# Side-chain recognition at a PilZ domain-containing protein

The target was a PilZ domain-containing protein from Myxococcia, possibly a single domain of it.

Target sequence: MPERRKTDPRAIRPEKTDRRCGDRRDSHRLPIEVEVAEGNGPFEKHQGDISIGGMFFEKPLSLPIGASVHLRFTLPGIERTLEVRGEVVEVTNVGGAFTAGTRVRFSDLDVRSELLIARYLDQNRQA

Starting minibinder, 89 residues: DPPPPPPTPEEALAEIEELMEEMAARDGEYNDYYYDRFYYLMQRAAANREAYRQLERKMARMAREKKSHFFYELLRILRRLRRRAEQQQ

Computed backbone of the complex, before any changes:
Amino acid sequence: MPERRKTDPRAIRPEKTDRRCGDRRDSHRLPIEVEVAEGNGPFEKHQGDISIGGMFFEKPLSLPIGASVHLRFTLPGIERTLEVRGEVVEVTNVGGAFTAGTRVRFSDLDVRSELLIARYLDQNRQA
Amino acid sequence: DPPPPPPTPEEALAEIEELMEEMAARDGEYNDYYYDRFYYLMQRAAANREAYRQLERKMARMAREKKSHFFYELLRILRRLRRRAEQQQ
């Protein structure tokens, strides 16, 4: 655990730290099926996972970092389908030791959707 | 009868506390009105610096005590609303 409890005096620390409270190491990722559409194209289903800040799905898209996609998924147990936008933050094309796919962050999430995702993660986290 | 006045920041704070418990309930049925009302009340509270600070402290305490994504997300929404209110001053 070299970096979690350590303040490295050589590391400069004016960086933003807000995300550390909200989506760091106790962030849960839950398996979820997500439909993804590029532009006005059709939704296609993929397996992936969801966290408070975004999703990963097992399809490496041919899109640049920062590109916008449409996401549609149903939160199990709540039985509510959400349609939201994601911004591509990483595309992994390498197989082998890494699962190929696309990681997106939510980019236009209304208050209701943010709270429903948060409620879903709370209901399914280990107490 | 004239329409009721908008809630004061203190009235908004009290109602927000009640709604937080209702919206976090595990078995509660989703209701768009409650979420829309809640967002409106948070905007009212965020427009007043003292009400904002009281609400922010309460939400932060509840988020830590309950270890809840729900309350941490509420806190992020509140802080975003405060930044918008400050930009309009």

The site centred on a target helix presenting nonpolar Val111, Leu115, Leu116, Ala118 and Leu121 among charged Arg112, Glu114, Arg119 and Asp122. The binder met it with helices 2 and 4 and neighbouring loops. All structures and binding effects were computed, not measured. Each candidate was made from the running best, and every substitution refers to the binder.

## 1. G28W/S68H/H69Y

The binder's loop residues Gly28 and Ser68 hydrogen-bonded to target Arg119 and Asp122, respectively. His69, on helix 4, lay against target Ala118, Leu121 and Asp122. The candidate scored below the starting design and was discarded. It could not be placed reliably, perhaps because three larger side chains crowded the interface.

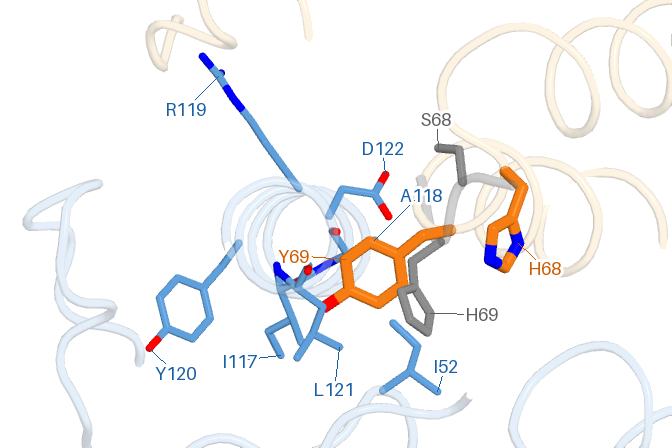
H69Y and S68H overlaid on the earlier pose near target Ala118, Leu121 and Asp122, with old side chains gray, new ones orange and target residues blue. These views use one predicted model apiece and draw its polar contacts as dashes; the discussion ignores those that don't recur across predictions.

## 2. H69I

Besides its packing, binder His69 made a backbone hydrogen bond to target Asp122. Isoleucine was predicted to strengthen binding and entered the running best. It kept those contacts and added target His28 and Arg125, while binder Arg76 reached target Arg25. A branched hydrocarbon probably suited the Ala118 and Leu121 surface better than a polar ring.

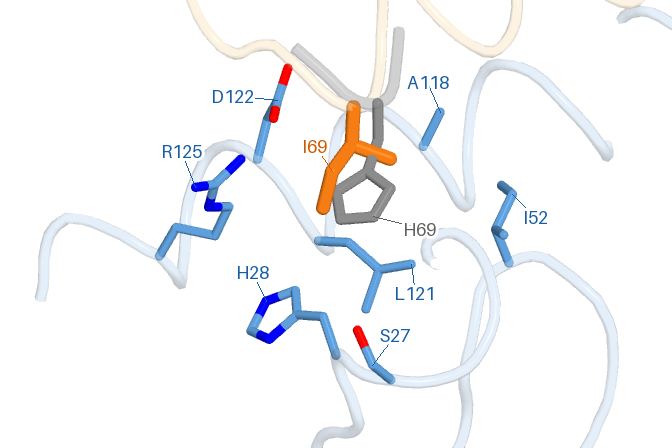
H69I beside target His28, Ala118, Leu121, Asp122 and Arg125.

## 3. F38Y/I69Y/F70V

Binder Phe38, on helix 2, had no steady target contact. Ile69 occupied the patch around target Leu121, and Phe70 rested on target Leu115 and Arg119. Together the substitutions were predicted to weaken binding and were dropped. Tyr69 hydrogen-bonded to the backbone of target Arg25, but the pose shifted, Val70 missed Leu115, and binder Glu73 and Arg76 lost Arg25. The new bond apparently could not offset those losses.

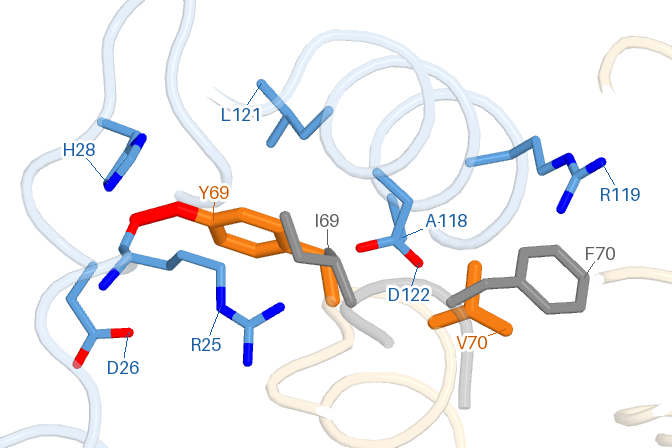
I69Y and F70V near target Arg25, His28, Ala118, Arg119 and Asp122.

## 4. F70H/R79Y

On binder helix 4, Phe70 covered target Leu115 and Arg119, whereas Arg79 had no regular partner. This pair scored far below the running best and was rejected. No dependable pose emerged. A polar ring against Leu115 was the likelier cause, although it was not tested alone.

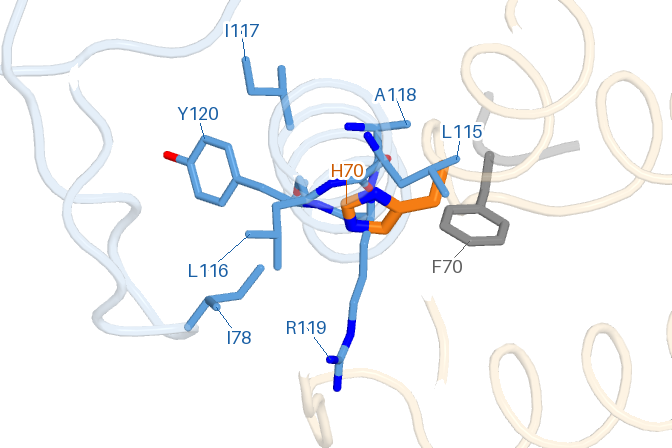
F70H overlaid on the earlier pose near target Leu115, Ala118 and Arg119.

## 5. K66Y

Lys66, on binder helix 3, made no lasting contact with the target. Tyrosine left predicted binding essentially unchanged and was not adopted. It found no partner either, although binder Tyr30 exchanged target Arg80, Arg112 and Leu116 for Arg119.

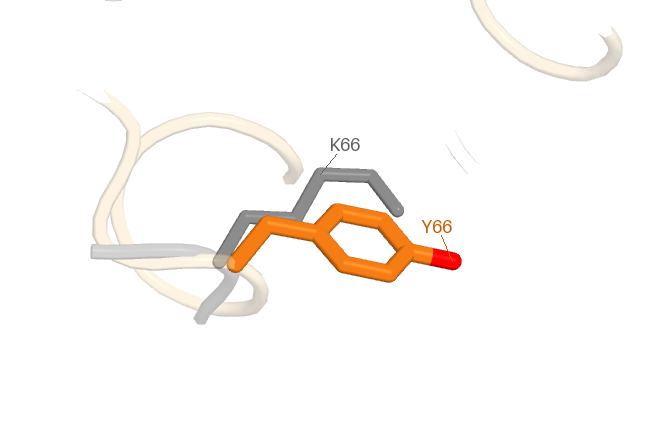
K66Y, with no target residue close enough to draw.

## 6. Y30F

The binder's loop residue Tyr30 hydrogen-bonded to target Arg80 and Arg112 and touched Leu116. Phenylalanine scored level with the running best, so tyrosine stayed. The new ring lay against target Leu116 and Arg119 without those bonds, suggesting that the hydroxyl contributed little.

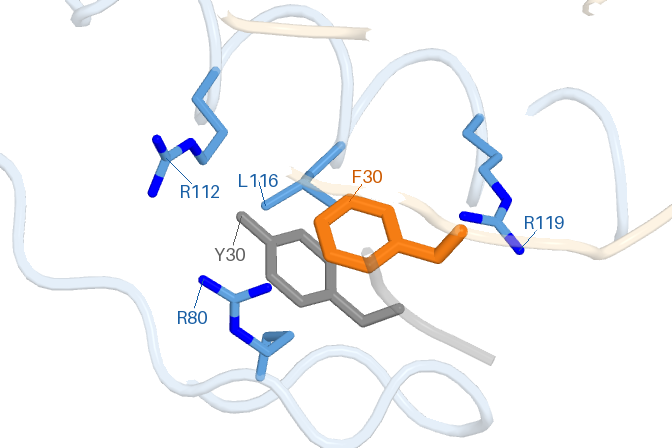
Y30F among target Arg80, Arg112, Leu116 and Arg119.

## 7. G28T/F70S/I77V

Binder Gly28 grazed target Arg119 and Gln123. On helix 4, Phe70 met target Leu115 and Arg119, and Ile77 met Val111, Glu114 and Leu115. Predicted binding weakened sharply, and the candidate was set aside. Its placement was uncertain; shrinking two side chains around Leu115 may have removed too much nonpolar contact.

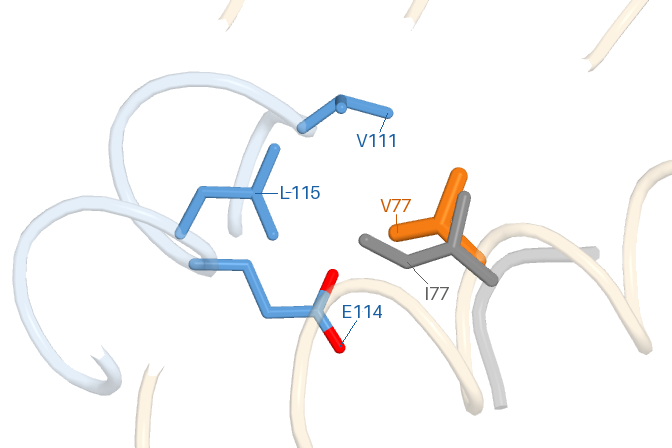
I77V overlaid on the earlier pose beside target Val111, Glu114 and Leu115.

## 8. I69V/E73D/R79M

Along binder helix 4, Ile69 adjoined target Leu121, and Arg79 had no steady partner. Glu73 formed a salt bridge with target Arg25 and lay against Ile52, Ala118 and the like-charged Glu114. The candidate fell far below the running best and was dropped. No credible pose was found. Shortening both contact residues may have loosened the packing, but their effects were not separated.

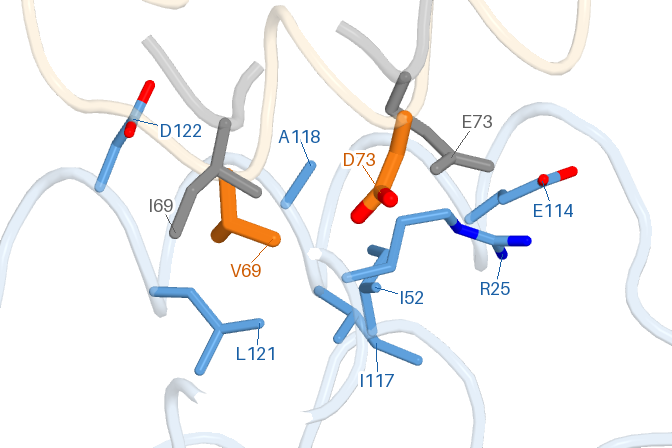
I69V and E73D overlaid on the earlier pose near target Arg25, Ile52, Glu114, Ala118 and Leu121.

## 9. Y39E/K66Y/K67N

Tyr39, on binder helix 2, touched target Val111. Lys66 lacked a partner, and the backbone of loop residue Lys67 bonded to target Arg125. The combination was predicted to strengthen binding and became the running best. Glu39 still touched Val111, Tyr66 remained free, and Asn67 brushed target Gln126. These contacts did not explain the gain, though a less positive binder might suit this arginine-rich site. K66Y alone had been neutral, which pointed toward the other two substitutions.

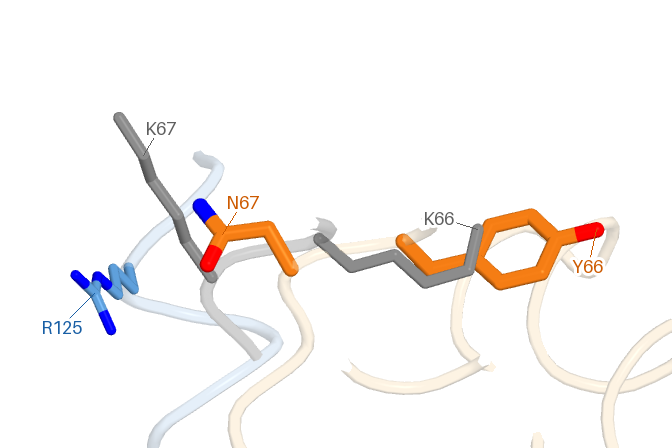
K67N and K66Y near target Arg125.

## 10. E17L/A24L/E65R

Binder Glu17 and Ala24, on helix 1, and Glu65, on helix 3, all lacked steady target contacts. The candidate scored above the running best and replaced it. Neither leucine engaged the target, and Arg65 approached the like-charged target Arg4. The interface offered no explanation; an effect on the binder's own fold was possible.

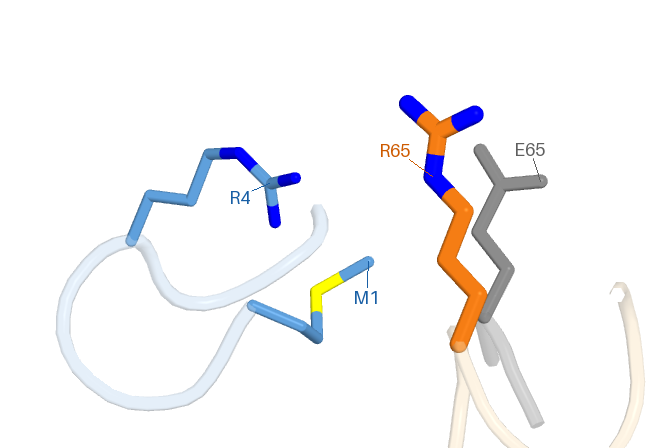
E65R near target Met1 and Arg4, with the old binder overlaid on the new pose.

## 11. D27E/I69N/E73V

The binder's loop residue Asp27 had no consistent partner. Ile69 spanned target His28, Ala118, Leu121, Asp122 and Arg125, while Glu73 lay on Ile52 and Ala118. These substitutions were predicted to weaken binding and were not kept. In a shifted pose, Glu27 skimmed target Arg119 and Gln123, and Val73 added Leu115. Asn69 gained a hydrogen bond to Asp122 but packed only against Ala118, so lost nonpolar coverage plausibly outweighed the additions.

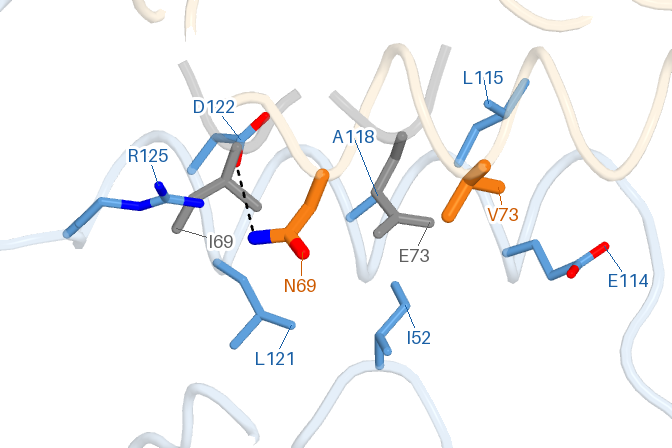
I69N and E73V near target Ile52, Leu115, Ala118, Leu121 and Asp122.

## 12. E73L

Binder Glu73 sat against target Ile52 and Ala118, close to the negative Glu114. With leucine, the design scored far below the running best, so glutamate remained. No reliable pose was obtained. Removing a like-charge pairing evidently did not suffice, and leucine's forked end may have fitted poorly.

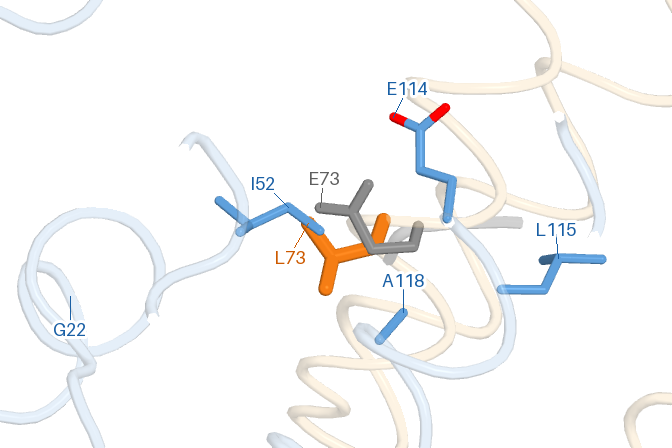
E73L beside target Ile52, Glu114, Leu115 and Ala118.

## 13. M23Y/N31T

Neither binder Met23, on helix 1, nor Asn31, in the following loop, engaged the target steadily. The pair was predicted to strengthen binding and was carried forward. Tyr23 hydrogen-bonded to target Asp122, while Thr31 stayed free. As the pose shifted, binder Tyr35 bonded to target Arg119 and Ile69 lost Arg125. The new hydrogen bonds probably helped, though neither substitution was isolated.

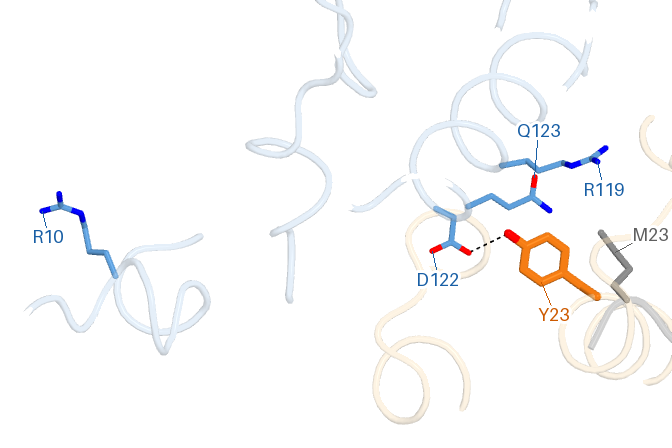
M23Y near target Arg10, Arg119, Asp122 and Gln123.

## 14. D32I/Q54R/E73T

Asp32, on binder helix 2, formed a salt bridge with target Arg80 and touched Arg112. Gln54, on helix 3, was unengaged, and Glu73 contacted target Ile52 and Ala118. The candidate scored about even with the running best, which was retained. Ile32 lay against target Arg80, Arg112 and Leu116, Thr73 against Glu114 and Ala118, and Arg54 remained free. New packing and relief of charge repulsion may have balanced the lost salt bridge.

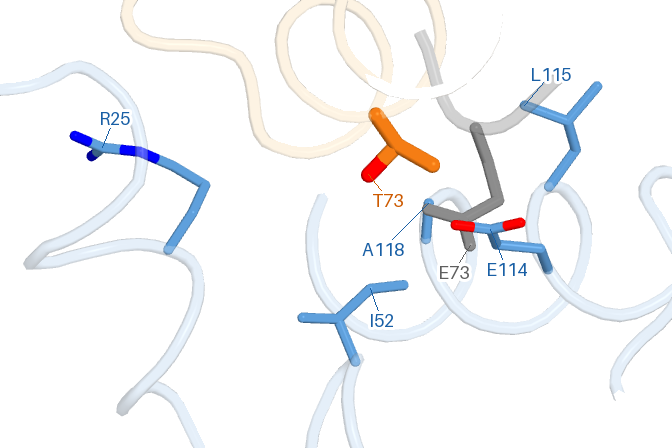
E73T near target Ile52, Glu114 and Ala118.

## 15. Y30G/F38Q/M42L

Binder Tyr30 rested on target Arg119. On helix 2, Phe38 only grazed target Leu115, and Met42 had no steady partner. Predicted binding became much weaker, and the set was rejected. Gly30 scarcely reached Arg119, and positions 38 and 42 held no target contact, although the backbone of binder Asp27 bonded to target Gln123. Losing either aromatic ring could have been responsible.

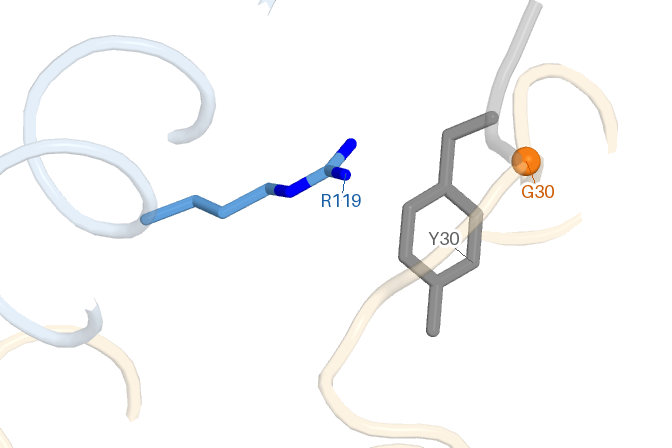
Y30G beside target Arg119.

## 16. P9A/Y30G/F70H

Pro9, on binder helix 1, made no regular target contact. Tyr30 leaned on target Arg119, and Phe70 covered Leu115, Ala118, Arg119 and Asp122. Scoring far below the running best, this candidate was discarded. It yielded no trustworthy pose, perhaps because both rings packed against Arg119 had been replaced.

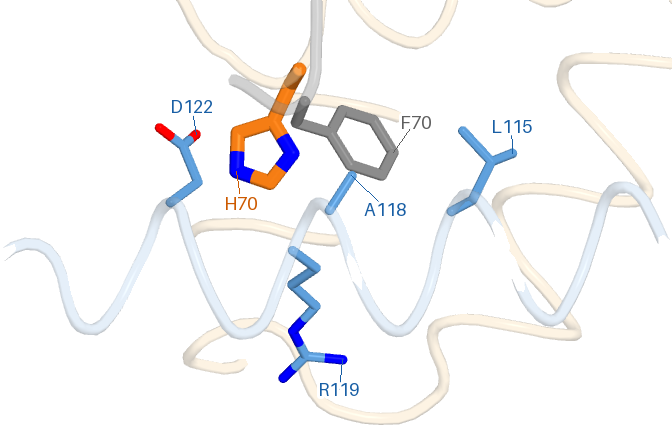
F70H overlaid on the earlier pose among target Leu115, Ala118, Arg119 and Asp122.

## 17. F38Q

Binder Phe38 made only glancing contact with target Leu115. Glutamine was predicted to weaken binding greatly and was not adopted. It still brushed Leu115, but the pose shifted and binder Tyr23 lost its bond to target Asp122. Phe38 may therefore have supported the binder's shape, and its loss could account for much of candidate 15's decline.

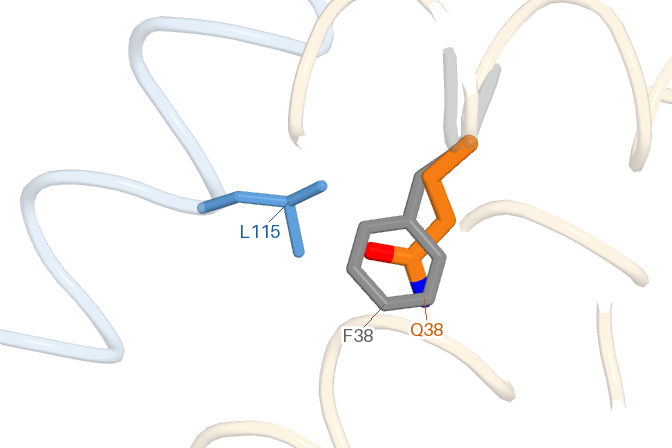
F38Q beside target Leu115.

## What the target asks of a binder

Candidate 13 was the overall best, scoring far above the starting design with a confidently modelled interface. It carried E17L/M23Y/A24L/N31T/Y39E/E65R/K66Y/K67N/H69I.

Final sequence: DPPPPPPTPEEALAEILELMEEYLARDGEYTDYYYDRFEYLMQRAAANREAYRQLERKMARMARRYNSIFFYELLRILRRLRRRAEQQQ

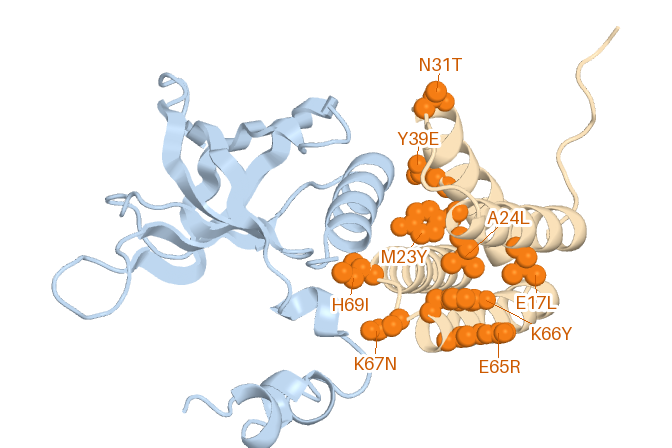
The final complex, with the target pale blue, the binder pale orange and side chains differing from the start as orange spheres.

The predictions favored nonpolar side chains from binder helix 4 along the target helix: Ile69 against Ala118 and Leu121, and Phe70, Leu74 and Ile77 around Leu115. Only Ile69 was supported by a single substitution. Polar contacts bordered this strip in the final model. Binder Tyr23, Ser68 and the Ile69 backbone bonded to target Asp122, and binder Tyr35 to target Arg119. Binder Asp32, Asp36 and Arg80 paired with target Arg80, Arg112 and Glu114, respectively.

The predictions also favored keeping Phe38, despite its slight contact, and tolerated either tyrosine or phenylalanine at binder position 30. They disfavored glutamine at 38 and leucine at 73, although threonine at 73 was tolerated in combination. Smaller or polar replacements for Phe70, and glycine at 30, appeared only in lower-scoring combinations, making them provisional choices to avoid.